# Nanobody substitutions against an LTXXQ motif family protein

The target, an LTXXQ motif family protein: MVTINKTYKLLLLISIAFLTSAITYSQTRTQPEASQELQEAAKEQVEYWENELSLTAKQSLLMEHKIIEFVFKKDNVIQSNLDKKEKSRQLLELKELENRDMRDILTKPQFDRYLMLQEQKIQQQNTDN

The starting nanobody, numbered sequentially along its chain: QLQLVESGGGLVQPGGSLRLSCEASGFTFSGISLGWYRQAPGKQRELVAFIFFYGYTKYADSVKGRFTISRDNAKNTVYLQMNSLRPEDTAIYYCATYVLPFRSGRRPREYWGKGTPVTVSS

Here is the predicted structure of the unmutated complex.
Amino acid sequence: MVTINKTYKLLLLISIAFLTSAITYSQTRTQPEASQELQEAAKEQVEYWENELSLTAKQSLLMEHKIIEFVFKKDNVIQSNLDKKEKSRQLLELKELENRDMRDILTKPQFDRYLMLQEQKIQQQNTDN
Amino acid sequence: QLQLVESGGGLVQPGGSLRLSCEASGFTFSGISLGWYRQAPGKQRELVAFIFFYGYTKYADSVKGRFTISRDNAKNTVYLQMNSLRPEDTAIYYCATYVLPFRSGRRPREYWGKGTPVTVSS
Repeated sequence: MVTINKTYKLLLLISIAFLTSAITYSQTRTQPEASQELQEAAKEQVEYWENELSLTAKQSLLMEHKIIEFVFKKDNVIQSNLDKKEKSRQLLELKELENRDMRDILTKPQFDRYLMLQEQKIQQQNTDN
Repeated sequence: QLQLVESGGGLVQPGGSLRLSCEASGFTFSGISLGWYRQAPGKQRELVAFIFFYGYTKYADSVKGRFTISRDNAKNTVYLQMNSLRPEDTAIYYCATYVLPFRSGRRPREYWGKGTPVTVSS
């Protein structure tokens, strides 16, 4: 009995909304490892935001939910058969939708800081490249 | 419209067990995250256990190792298995979820069940 909860969670989330062949490909080793890494990254992000924004318990739960939700939405776009240009467009749209959801979770001062810190990450990435 | 209906509460002796159920309707259940909260007389409502749509769980320190939250998406139901019950677990237990509306500019909506009472007494 190997990591049933991880595989079941991924299959369940994919099955609730999907046009993809992800159920058929859930047996590949790429999906379980990516899901584990993505879950750890989301947990680290929630801890970061808890500290930077002084989140309430309710805000932390809602943010963790949304971070993981958008991780799965982005992964679905990345693994689609769309060309690179359309993938980039849809990923940008998902970023805008994620920011809108975070605005609805956060107070105005928290959200302004959230956007500022995200902008700093983008500028850092452009400088490092 | 999302509705949450709790059941399974009752009177039990210390050391006993109960299983609470929370049935949800009106939403795509596999996409929502839900929790159990409790409120003892004269106290603030507190989180007991929470389960995310992807299956990860969180527990209050006071119930770790004794309570288990789980979900059955085929039945649109979340469970709270309560073992080794103590008198301080006496409370009204509520199932709750937070949902963001599809339209921007609206605060998260809270959906609460009516509660199921649990009494742990000799």

All structures and effects described here are a prediction model's expectations, and real binding may differ.

## 1. Y54->V and G55->H

In the binder's CDR2, Y54 hydrogen-bonds to target E64 and rests against I68, while G55 has no steady contact. Would you expect Y54->V with G55->H to loosen the binder's hold?

Yes, the predicted hold loosens greatly, so the starting design remains the template. The mutant cannot be placed reliably on the target. Valine cannot make tyrosine's hydrogen bond, and replacing glycine may also strain the loop.

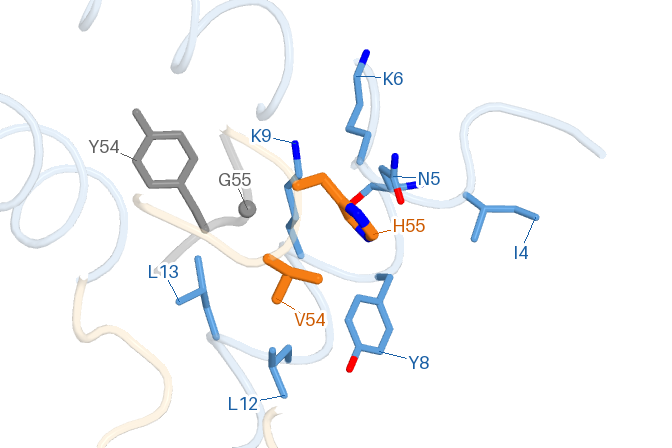
Y54->V and G55->H overlaid on the template's pose, with old side chains gray, new ones orange and target residues, including Y8, K9 and L12, blue. These views use one predicted model apiece and draw its polar contacts as dashes; the text goes by what most predictions agree on, which may be fewer bonds.

## 2. F53->W and P108->S

Binder F53 lies against target H65, I68, E69 and F72, and CDR3's P108 against target L62, D104 and I105. Can you order F53->W with P108->S without worrying about losing binding?

No, predicted binding drops sharply. No dependable pose emerges. Tryptophan may crowd the helix surface, or serine may lose proline's nonpolar packing.

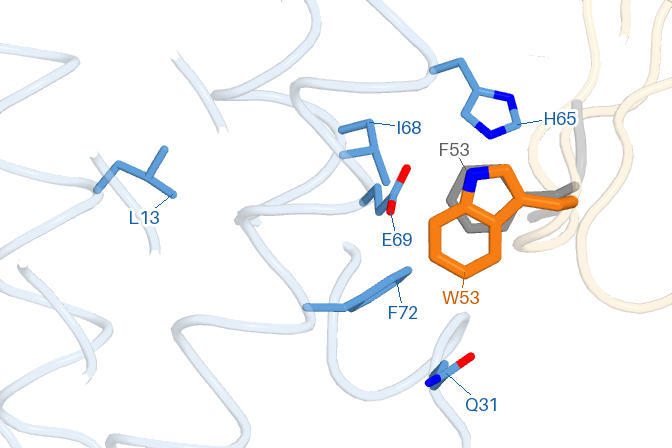
F53->W with target H65, I68, E69 and F72.

## 3. G31->W and R106->D

Binder G31, in CDR1, grazes target H65, and binder R106, in CDR3, grazes target D104. How should G31->W with R106->D rank against the template?

Below it in predicted binding. The new contacts are uncertain, but tryptophan may be too bulky, or aspartate may repel target D104.

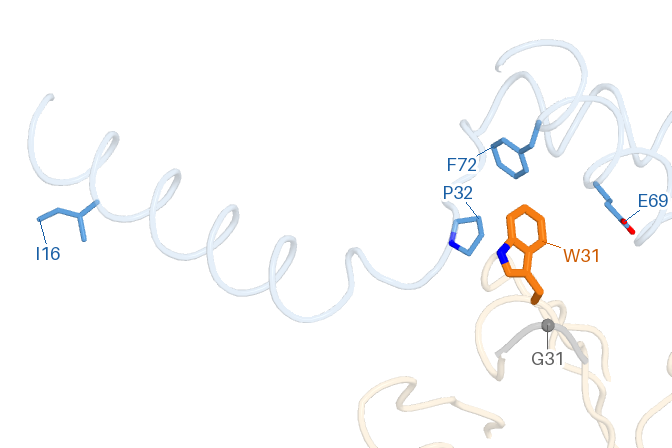
G31->W with target I16, P32, E69 and F72.

## 4. G31->L and L100->E

Binder G31 only brushes target H65, whereas CDR3's L100 nestles against target K66, D101 and D104. Is there any binding benefit from G31->L with L100->E?

None: the pair is a large predicted liability. The binder's placement is unresolved. One plausible cause is glutamate's negative charge arriving beside two target aspartates.

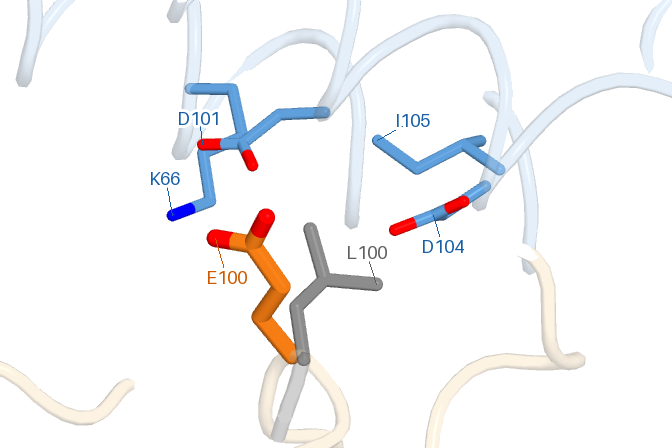
L100->E overlaid on the template's pose, with target K66, D101, D104 and I105.

## 5. F52->I and K58->Q

In CDR2, binder F52 covers target L61, E64 and H65, and binder K58 forms a salt bridge with that same E64. Does F52->I with K58->Q strengthen binding?

No, predicted binding gets much weaker. The model finds no convincing pose. Losing the aromatic face, the positive charge or both could account for this.

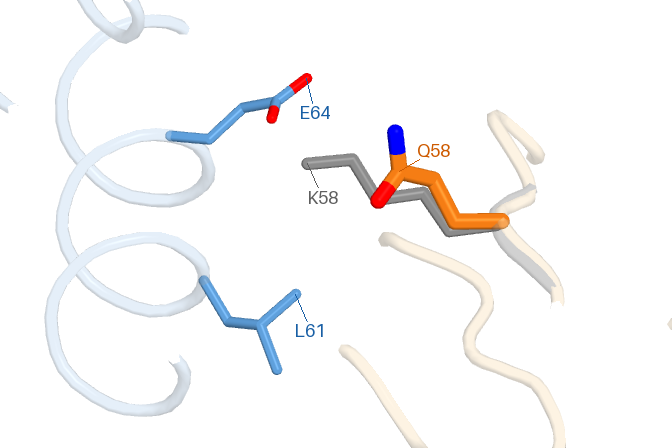
Binder K58->Q overlaid on the template's pose, with target L61 and E64.

## 6. Y98->F and L100->P

In CDR3, binder Y98 leans on target K58 and L62, and binder L100 on target K66, D101 and D104. Would you expect Y98->F with L100->P to loosen the hold?

Yes, the modelled hold is far looser. No contacts can be assigned reliably. Phenylalanine removes only a hydroxyl, so proline, with its shorter reach and constrained backbone, seems the likelier cause.

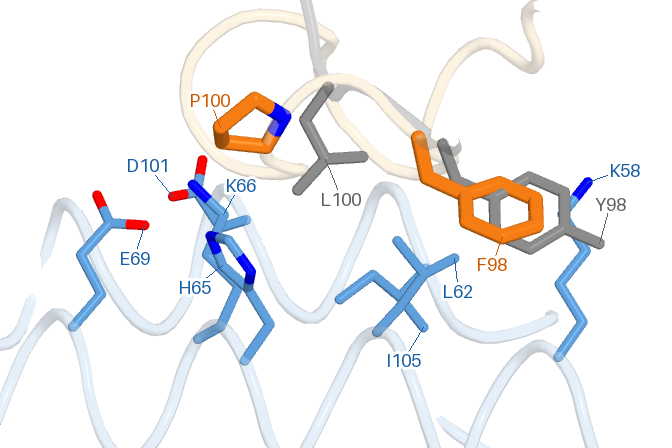
Y98->F and L100->P overlaid on the template's pose, with target K58, L62, K66 and D101.

## 7. G31->D and F102->S

Binder G31 skims target H65, and CDR3's F102 has no consistent partner. Can you order G31->D with F102->S without fear of losing binding?

Yes, binding is predicted to improve, and this mutant becomes the template. Binder D31 still only skims H65, S102 has no steady contact, and P108 loses its packing against target D104. These contacts do not explain the gain.

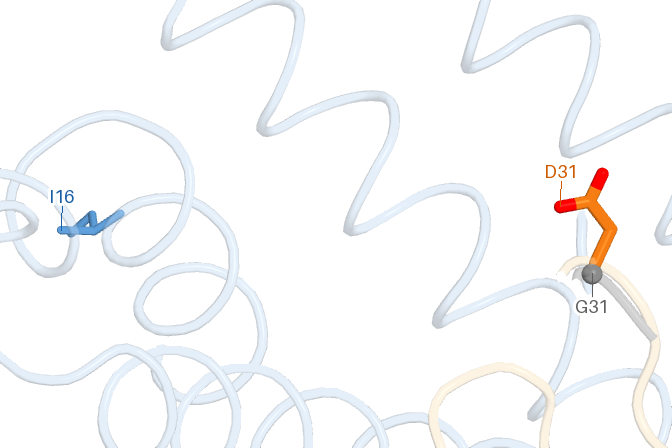
G31->D with target I16.

## 8. L100->T and R106->S

Binder L100 now sits against target K66, D101 and I105, while binder R106 lightly touches target D104. Where should L100->T with R106->S rank against the template?

Far below it in predicted binding. Its pose is uncertain. Smaller, more polar threonine may fill leucine's place poorly, and serine gives up a positive charge near the target's aspartates.

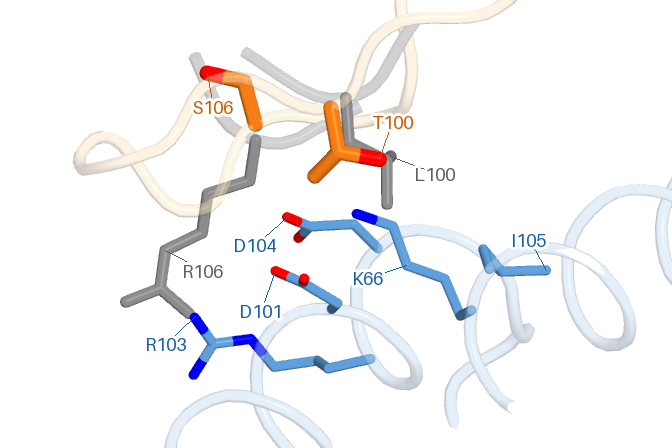
L100->T and R106->S with target K66, D101, D104 and I105.

## 9. F53->S and Y98->F

Binder F53 contacts target H65, I68, E69 and F72, and binder Y98 contacts target K58 and L62. Does F53->S with Y98->F bring any binding benefit?

No, it is computed to be a severe liability. No trustworthy pose results. Serine probably leaves bare the broad patch that F53 covers, although its effect is not isolated.

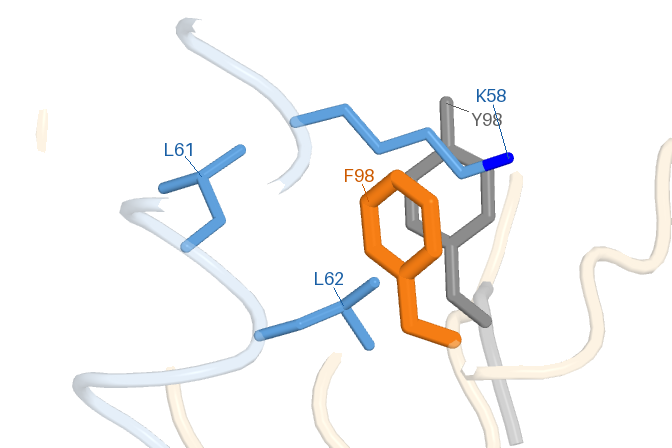
Y98->F overlaid on the template's pose, with target K58, L61 and L62.

## 10. F52->L and Y98->F

Binder F52 presses on target L61, E64 and H65, and binder Y98 on target K58 and L62. Does F52->L with Y98->F make binding stronger?

No, binding is expected to be far weaker. The new interface is unresolved. Like isoleucine earlier, leucine may be a poor substitute for a flat ring at position 52, though the lost hydroxyl at 98 could contribute.

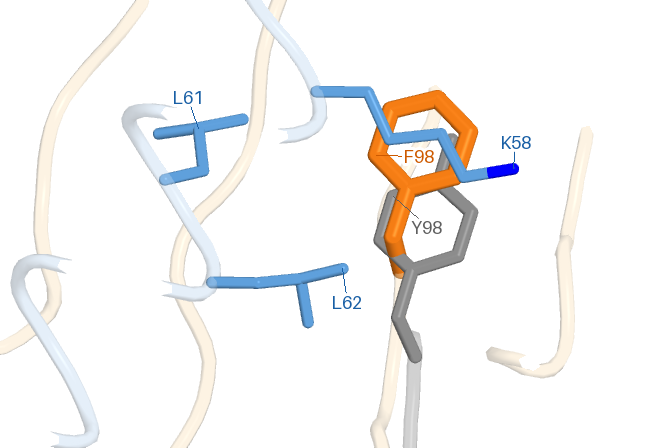
Y98->F with target K58, L61 and L62.

## 11. Y98->L and R107->P

Binder Y98 rests on target K58 and L62, while CDR3's R107 makes no lasting contact. Would you expect Y98->L with R107->P to loosen the hold?

No, the predicted hold tightens, and both substitutions enter the template. Binder L98 keeps the same partners, and P107 just reaches target D104. Nonpolar packing appears sufficient at 98, and proline may steady the loop, but their contributions cannot be separated.

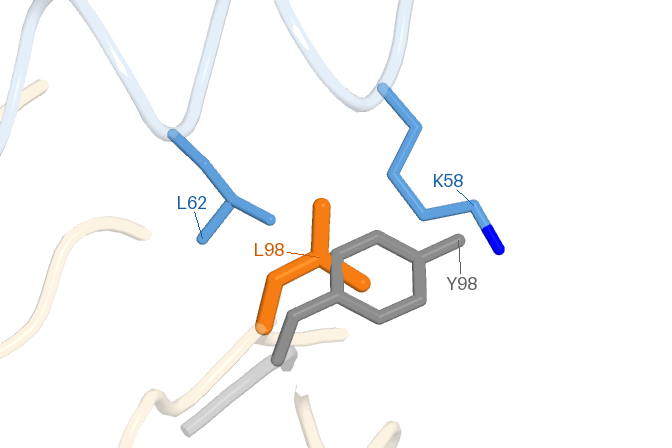
Y98->L with target K58 and L62.

## 12. Y54->F and K58->H

Binder Y54 now meets target Q39, I68 and F72 and hydrogen-bonds to E64, the salt-bridge partner of binder K58. Can you order Y54->F with K58->H without risking binding?

No, computed binding falls steeply. The mutant has no reliable placement. Phenylalanine lacks the hydroxyl and histidine is mostly uncharged, so target E64 probably loses both polar partners.

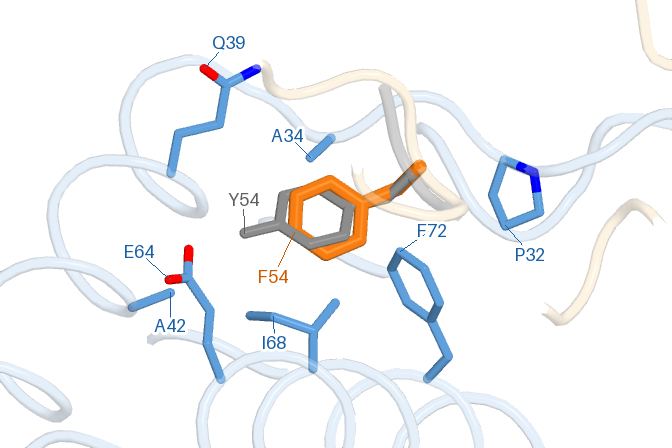
Y54->F overlaid on the template's pose, with target Q39, E64, I68 and F72.

## 13. Y56->S and L98->F

Binder Y56, in CDR2, makes glancing contact with target K43 and E64, and binder L98 lies on target K58 and L62. How should Y56->S with L98->F rank against the template?

Above it in predicted binding, so it becomes the new template. Binder S56 packs against target Q39, and F98 keeps target K58 but loses L62. Elsewhere, binder K58 gains contact with target L61, while binder D31 loses a backbone hydrogen bond to target H65.

The small serine may let CDR2 settle closer, though neither substitution is tested alone. Phenylalanine at 98 is acceptable here, which suggests that the earlier Y98->F mutants suffer mainly from their accompanying substitutions.

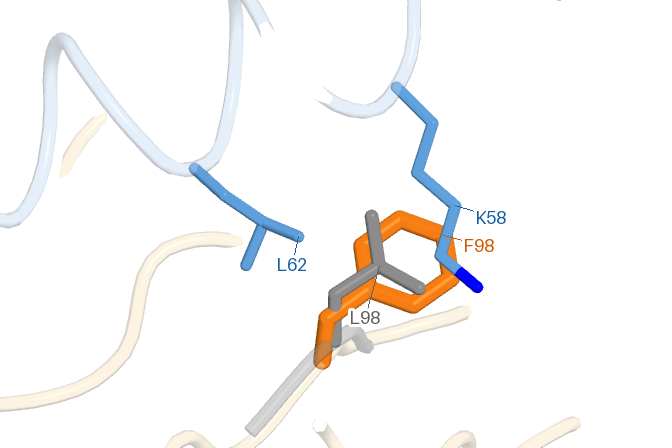
L98->F with target K58 and L62.

## 14. L100->P and S102->R

Binder L100 touches target K66, D101 and I105, while binder S102 has no regular partner. Is any binding gained from L100->P with S102->R?

None: the predicted cost is large. The model settles on no clear pose. Proline may disrupt the packing and shape of CDR3, though the added arginine could also matter.

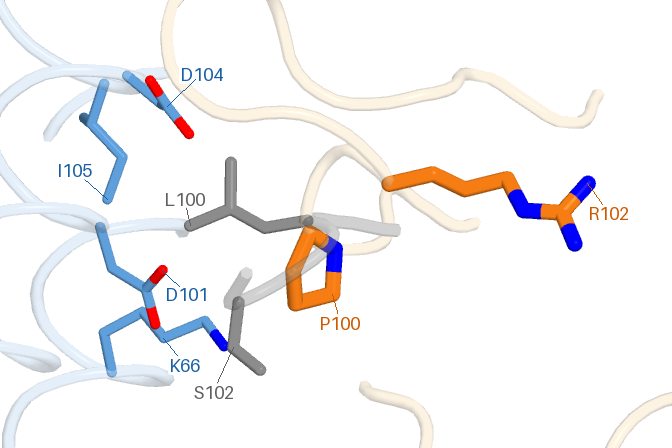
L100->P and S102->R overlaid on the template's pose, with target K66, D101, D104 and I105.

## 15. Y54->M and F98->E

Binder Y54 now packs among target A34, Q39, E64, I68 and F72, hydrogen-bonding to E64 and, backbone to backbone, to A34. Binder F98 rests on target K58. Does Y54->M with F98->E strengthen binding?

No, modelled binding weakens greatly. The new contacts cannot be trusted. Methionine lacks tyrosine's ring and hydroxyl, and any attraction between glutamate and target K58 apparently fails to compensate.

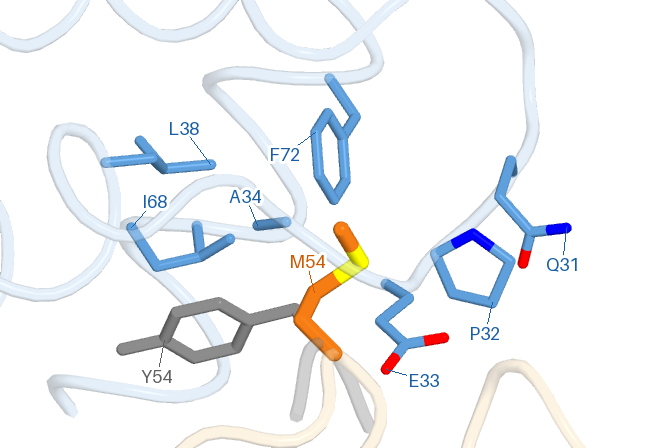
Y54->M overlaid on the template's pose, with target A34, L38, I68 and F72.

## 16. F53->S and K58->R

Binder F53 spans target H65, I68, E69 and F72, while binder K58 touches target L61 and pairs with E64. Would you expect F53->S with K58->R to loosen the hold?

Yes, the predicted hold is much looser, and the template stays. No well-defined pose appears. Arginine preserves the charge, making the missing ring the likelier cause, although arginine's bulk may also interfere.

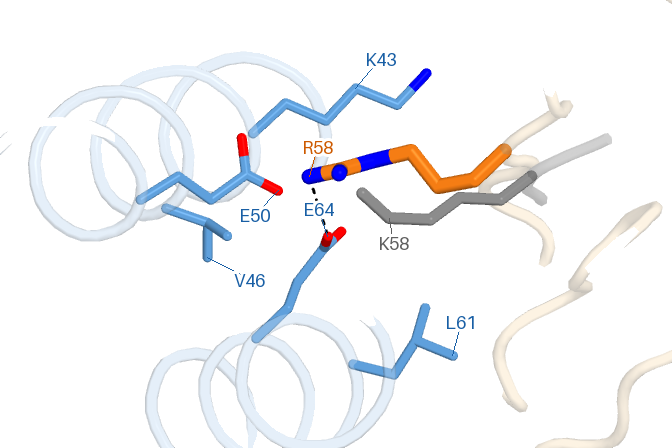
Binder K58->R with target E50, L61 and E64.

## What the predictions favor

The best design is mutant 13, which carries G31->D, Y56->S, Y98->F, F102->S and R107->P relative to the start. Its predicted binding is far better than the starting design's, and its interface is modelled with confidence.

Its sequence: QLQLVESGGGLVQPGGSLRLSCEASGFTFSDISLGWYRQAPGKQRELVAFIFFYGSTKYADSVKGRFTISRDNAKNTVYLQMNSLRPEDTAIYYCATFVLPSRSGRPPREYWGKGTPVTVSS

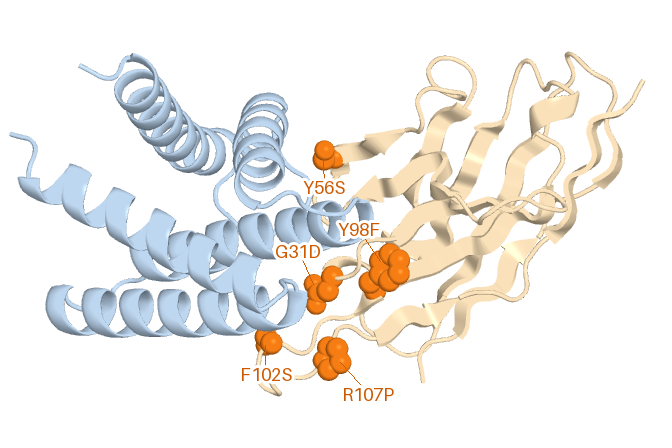
The final complex, with the target pale blue, the binder pale orange and side chains that differ from the start as orange spheres.

The predictions favor an aromatic CDR2 against the target's helical stretch from L61 to F72. Binder F50 and F52 cover target L61, F53 spans target H65 to F72, and Y54 supplies both a ring and a hydrogen bond to target E64. Polar links accompany this packing: binder S33 with target H65, binder K58 with target E64, and binder E110 with target K58.

In CDR3, they favor leucine at 100 against target K66, D101 and I105, proline at 108 against target L62, and leucine or phenylalanine at 98. There appears to be more freedom at the margins, since every improved mutant alters at least one of the lightly engaged or unengaged binder positions 31, 56, 102 and 107.

They disfavor replacing the binder's rings at 52 to 54, removing the polar partners of target E64, or putting glutamate, threonine or proline at binder position 100. Because all substitutions come in pairs, each single-position preference remains an inference.